A tryptophan on a beta strand is the landmark of this site on a Neisseria DUF6984 family protein, where aromatic and aliphatic side chains lie among a few acidic ones. The binder was a 114-residue nanobody. Nothing was measured at the bench: all structures were predicted, and each effect was judged from the modelled interface.

Target sequence: MAHPRPLDEREQRLLAILTARIFPPYRHSNFRHCGLVLPLDDGGMGSLRFVCPDAAAEETGGILPVAEYQADDSDGIPVLATLYALSDGSLYEIGIWKADFQAVRDFPP

Starting nanobody: QVQLVESGGGLVQAGGSLRLSCAASGSTHNIIVMGWYRQAPGKQRELVAAIFRSGSTKYADSVKGRFTLSRDNAKNTVYLQMNSLKPEDTAVYYCNVYALQDYWGQGTQVTVSS

Residues are numbered sequentially along each chain, not by an antibody scheme. In the starting model, the target's Trp97 was surrounded by the nanobody's Val33 (CDR1), Phe52 (CDR2), and Tyr98 and Asp102 (CDR3). Framework residues Tyr37 and Trp104 rested against the target's Phe101. Each mutant was made from, and compared with, the best design so far, called the parent.

## Mutant 1: R53L

R53L was predicted to boost binding. In CDR2, Arg53 had lain against the target's Phe23 and Pro65 and formed a salt bridge with its Glu68. Leucine kept the nonpolar contacts and hydrogen-bonded to Glu68 through its backbone instead. The neighbouring binder residue Ser54 also gained hydrogen bonds to Glu68, while Asn30 in CDR1 drew away from Pro65.

Leucine probably suited the greasy patch, and the loop could satisfy the glutamate without a positive charge. This mutant became the parent.

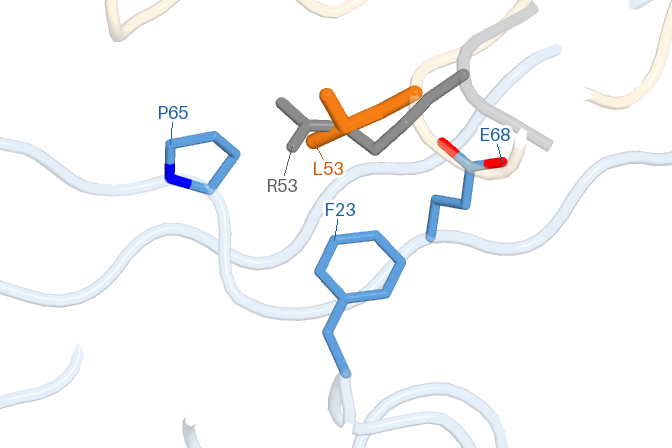
R53L beside the target's Phe23, Pro65 and Glu68, with the old side chain in gray, the new one in orange and target residues in blue. Dashes in these pictures mark polar contacts in a single prediction; the discussion ignores those that don't recur across predictions.

## Mutant 2: S56N

S56N scored level with the parent. Ser56 in CDR2 had only grazed the target's Glu68, and asparagine made no lasting contact with the target. Exchanging small polar residues at the rim apparently mattered little, and the change was not kept.

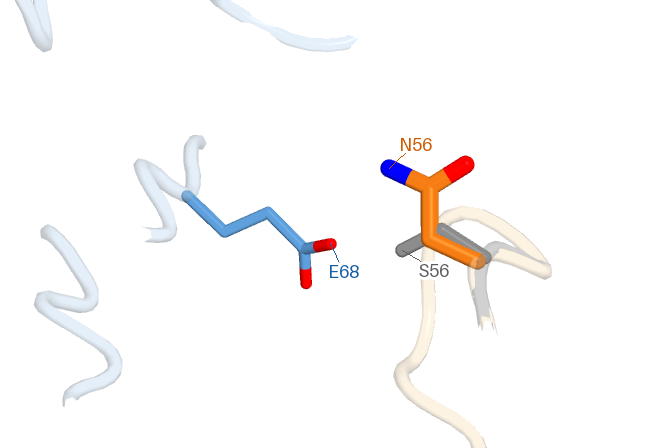
S56N near the target's Glu68.

## Mutant 3: F52Y

With F52Y, predicted binding was essentially unchanged. Tyrosine sat against the target's Gln70, Leu80 and Trp97, just as phenylalanine had in this CDR2 position. Nearby, the binder's Ser56 gained a hydrogen bond to Gln70, while its Lys58 lost a salt bridge to the target's Asp72. The added hydroxyl seemed to be tolerated, but the parent stayed as it was.

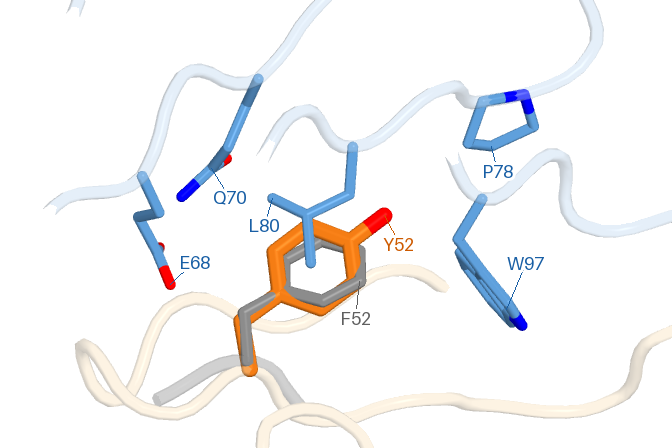
F52Y among the target's Glu68, Gln70, Pro78, Leu80 and Trp97.

## Mutant 4: V33Y/L53V/K58R

The combination V33Y/L53V/K58R scored far below the parent. In the parent, Val33 touched the target's Trp97, Leu53 covered Phe23 and Pro65, and Lys58 reached Asp72 and Pro78. The mutant could not be placed reliably on the target, so its contacts were unknown.

Tyrosine might have crowded the tryptophan, valine might have been too short at position 53, or arginine might have fitted poorly at 58. Their effects could not be separated, and all were dropped.

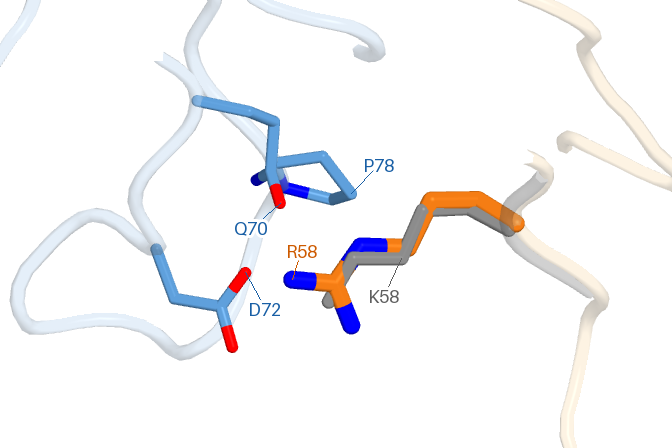
K58R near the target's Gln70, Asp72 and Pro78, with the mutant laid onto the parent's pose.

## Mutant 5: L53M

L53M made no appreciable difference to predicted binding. Methionine reproduced leucine's contacts with the target's Phe23 and Pro65, along with the backbone hydrogen bond to Glu68. The patch appeared to accept either of these similarly sized hydrophobic side chains. Leucine was retained.

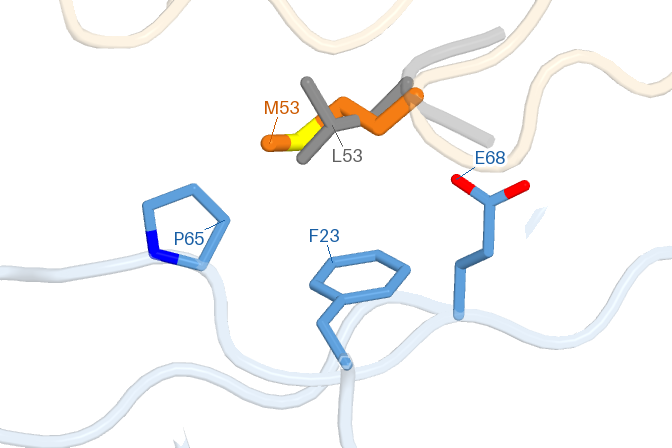
L53M beside the target's Phe23, Pro65 and Glu68.

## Mutant 6: V33W

V33W was predicted to diminish binding severely. Valine had nestled against the target's Trp97, but with tryptophan in its place no trustworthy complex emerged. The likeliest reading was that a large ring had no room there. That would also fit the earlier mutant containing V33Y, without proving tyrosine responsible. Val33 stayed.

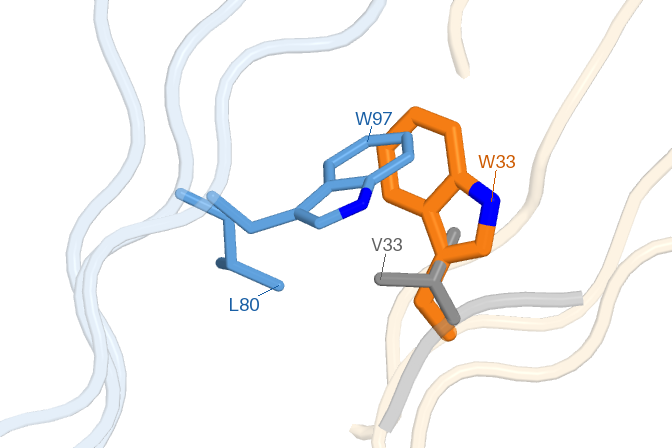
V33W next to the target's Leu80 and Trp97.

## Mutant 7: S54N

The S54N mutant scored below the parent. Ser54 in CDR2 had sat close to the target's Glu68, hydrogen-bonding through both side chain and backbone, whereas asparagine only brushed it. A new hydrogen bond from the binder's Ser56 to the target's Gln70 did not make up the difference.

Asparagine can donate hydrogen bonds too, but serine's short reach probably let its hydroxyl and backbone approach the carboxylate together. The change was discarded.

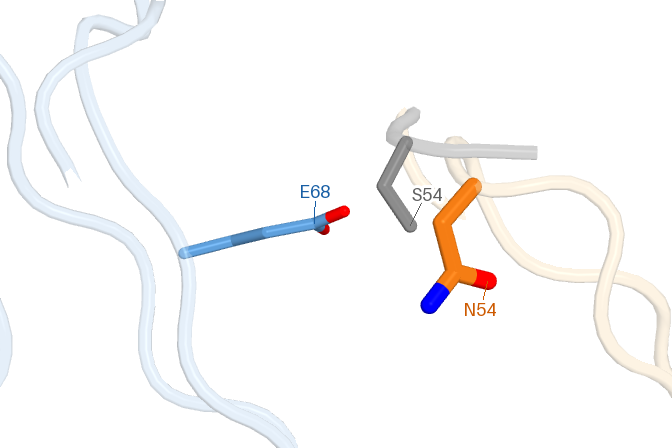
S54N beside the target's Glu68.

## Mutant 8: D102N

D102N was predicted to boost binding. In CDR3, Asp102 had hydrogen-bonded to the target's Trp97 and leaned against its Phe101. Asparagine kept the Phe101 contact but lacked the hydrogen bond in this model, so the contacts did not explain the gain.

One possibility was that a neutral amide cost less to bury beside aromatic rings than a carboxylate of similar shape. This mutant, carrying R53L/D102N, became the parent.

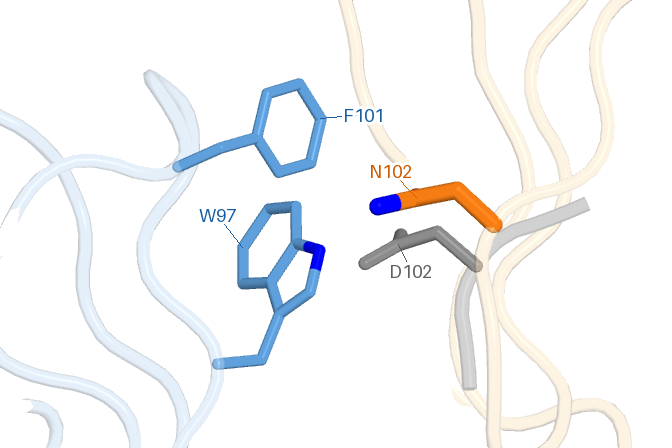
D102N beside the target's Trp97 and Phe101.

## Mutant 9: S56N

On the new parent, S56N again left predicted binding about where it was. Serine's faint touch on the target's Glu68 disappeared, and asparagine found no stable partner. The position still appeared peripheral, and serine remained.

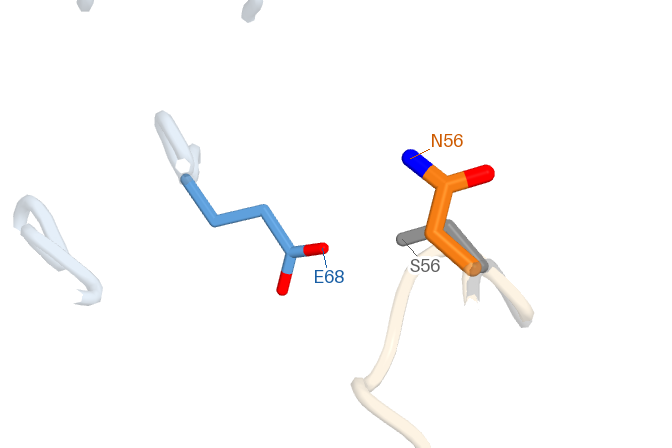
S56N near the target's Glu68, on the parent carrying D102N.

## Mutant 10: Q101R

Q101R fell far below the parent. The binder's Gln101, in CDR3, had made no persistent contact with the target. Arginine formed a salt bridge with the target's Glu93 but also came close to its positively charged Arg49.

The binder's Leu100 and Asn102 gained hydrogen bonds to the target's Tyr84 and Trp97, respectively. In CDR2, however, Leu53 lost its contact with Pro65, and both it and Ser54 lost hydrogen bonds to Glu68. Repulsion and a shifted pose plausibly outweighed the new salt bridge, and glutamine was kept.

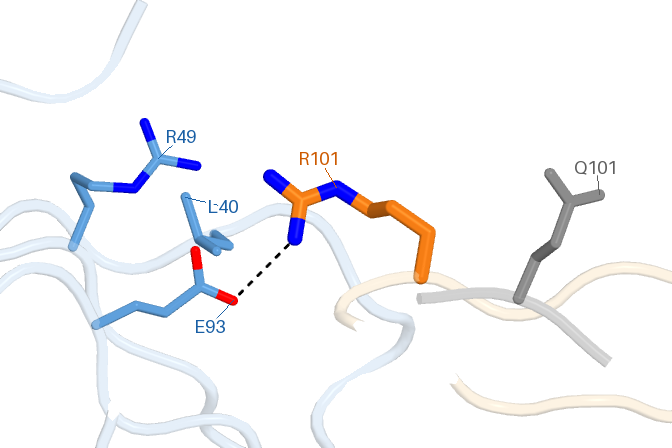
Q101R near the target's Leu40, Arg49 and Glu93.

## Mutant 11: K58D

K58D was predicted to diminish binding sharply. Lys58 in CDR2 had stretched along the target's Gln70 and Pro78 to pair with Asp72. Aspartate still touched Pro78, but now set a negative charge beside that of Asp72.

Because the F52Y mutant had lost the same salt bridge without an evident penalty, repulsion seemed a better explanation than the missing bridge alone. The change was not carried forward.

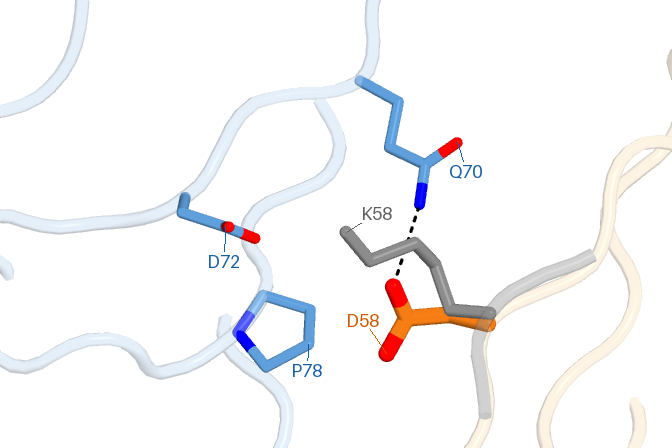
K58D near the target's Gln70, Asp72 and Pro78.

## Mutant 12: F52L

F52L scored well short of the parent, by a large margin. Leucine maintained contact with the target's Gln70 and Leu80 but no longer reached Trp97. The binder's Leu53 and Ser54 loosened their hold on Glu68, and its Lys58 left Gln70. Gains elsewhere, from the binder's Ile32 to Tyr84 and Asn102 to Trp97, did not compensate.

Since tyrosine had been tolerated, an aromatic ring was probably needed to span this surface and support CDR2. Phe52 stayed in the parent.

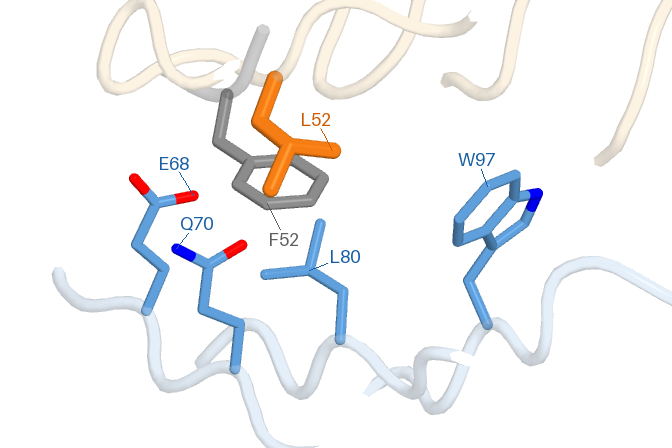
F52L among the target's Glu68, Gln70, Leu80 and Trp97.

## Mutant 13: N102F

A steep drop in predicted binding followed N102F. Asparagine had touched the target's Phe101, and phenylalanine touched both Phe101 and Trp97, so the contacts alone gave no reason for the loss. The ring may have been too bulky for a spot that accepted aspartate and preferred asparagine. Asn102 was retained.

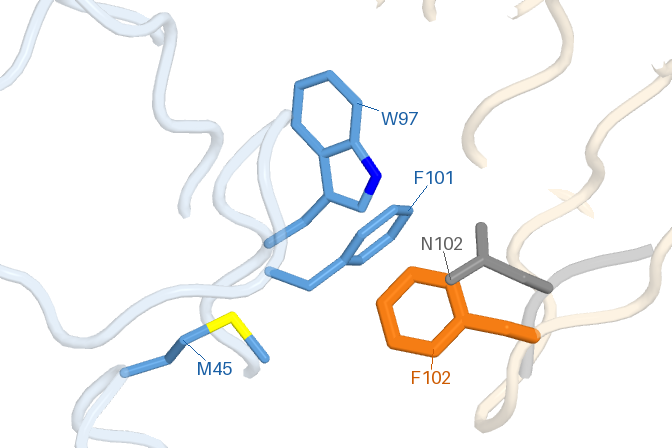
N102F near the target's Met45, Trp97 and Phe101.

## Mutant 14: N30I/A50R/F52G

N30I/A50R/F52G scored far below the parent. In CDR1, Asn30 had skimmed the target's Ile63 and Pro65, and isoleucine settled against Pro65. In CDR2, Ala50 had lightly touched Trp97, while arginine lay against it and hydrogen-bonded to Gln70. Glycine gave up all of Phe52's contacts, and the binder's Leu53, Ser54 and Lys58 slipped away from Phe23, Glu68 and Gln70, respectively.

Given F52L, losing the ring was a reasonable suspect, although no change was isolated here. None was kept.

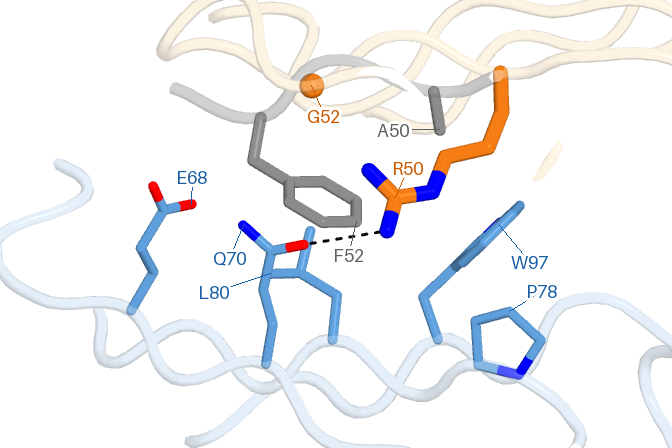
F52G and A50R among the target's Glu68, Gln70, Pro78, Leu80 and Trp97.

## Mutant 15: H29E/I32A/F52Y

H29E/I32A/F52Y scored above the parent. In CDR1, His29 had not engaged the target, whereas glutamate rested against its Leu64. Ile32 had touched the target's Pro65 and Thr82, and alanine kept only Thr82. Between these positions, the binder's Asn30 gained a hydrogen bond to the backbone of the target's Ile63 and another from its own backbone to Tyr84.

Tyr52 preserved the ring's contacts with Gln70, Leu80 and Trp97. As with F52Y alone, the binder's Ser56 bonded to Gln70 and its Lys58 lost Asp72. Lys58 also left Gln70, and Ser54 sat less snugly on Glu68.

F52Y had been neutral on an earlier parent, which pointed toward CDR1, where a smaller residue 32 may have let the loop settle closer. No single change could be credited, and all three went into the new parent.

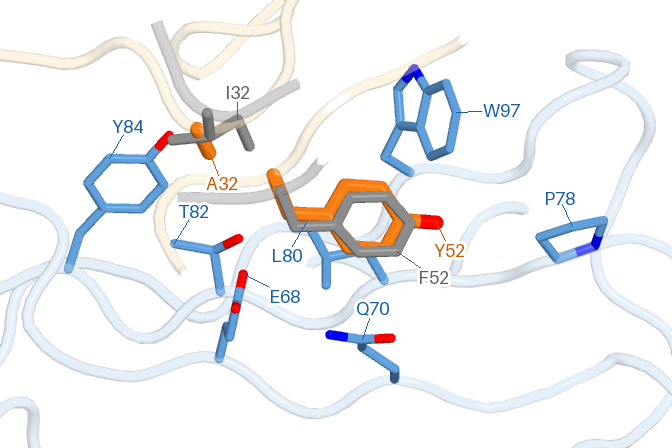
F52Y and I32A among the target's Glu68, Gln70, Pro78, Leu80, Thr82, Tyr84 and Trp97.

## Mutant 16: A32M

A32M was predicted to diminish binding. Methionine extended beyond the target's Thr82 to Pro65, Glu68 and Leu80. However, the binder's Glu29 lost Leu64, and its Asn30 lost the hydrogen bonds to Ile63 and Tyr84.

Those interactions had also been absent with isoleucine at position 32, supporting the idea that bulk there held CDR1 away from the target. Alanine was kept.

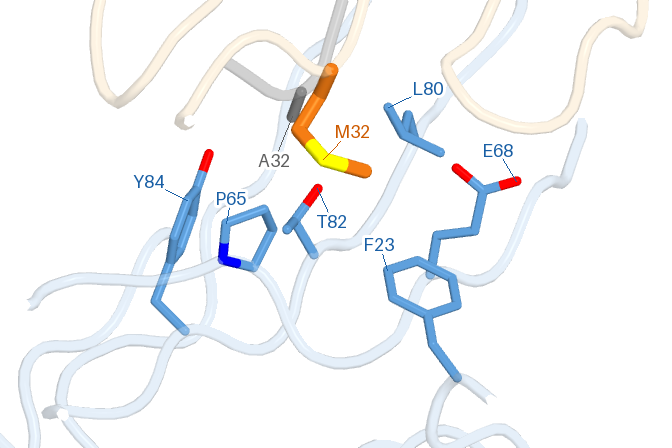
A32M among the target's Phe23, Pro65, Glu68, Leu80, Thr82 and Tyr84.

## The resulting design

The best design was mutant 15, which carried H29E/I32A/F52Y/R53L/D102N. It scored far above the starting nanobody, and its interface was predicted with confidence.

Final nanobody: QVQLVESGGGLVQAGGSLRLSCAASGSTENIAVMGWYRQAPGKQRELVAAIYLSGSTKYADSVKGRFTLSRDNAKNTVYLQMNSLKPEDTAVYYCNVYALQNYWGQGTQVTVSS

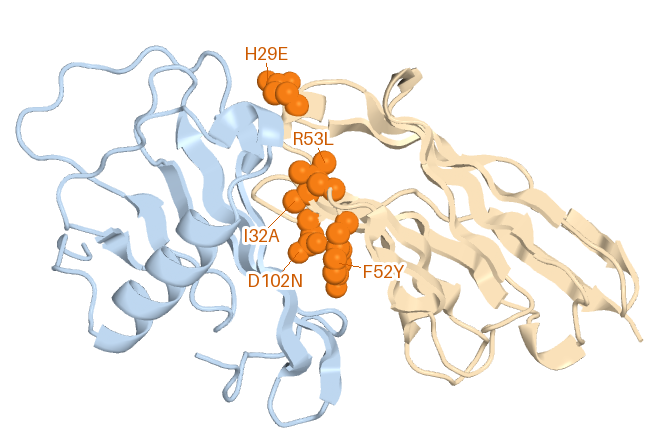
The final complex, with the target in pale blue, the nanobody in pale orange and the side chains that differ from the start as orange spheres.

The predictions favored an interface built around the target's Trp97, with a compact valine at binder position 33 and an aromatic ring at 52 that also covered Gln70 and Leu80. They favored leucine or methionine at 53 over the target's Phe23 and Pro65, serine at 54 for Glu68, and neutral asparagine at 102 beside Trp97 and Phe101. Alanine at 32 appeared to leave room for the binder's Asn30 to form its hydrogen bonds. The binder's Tyr37, Tyr98, Leu100 and Trp104 supplied further aromatic and aliphatic contacts but were never varied.

The predictions disfavored large rings at binder positions 33 and 102, a longer side chain at 32, and removal of the ring at 52. They also argued against like charges, whether aspartate at 58 facing the target's Asp72 or arginine at 101 near its Arg49. Overall, they favored side chains that fitted the available space over those that simply reached more of the target.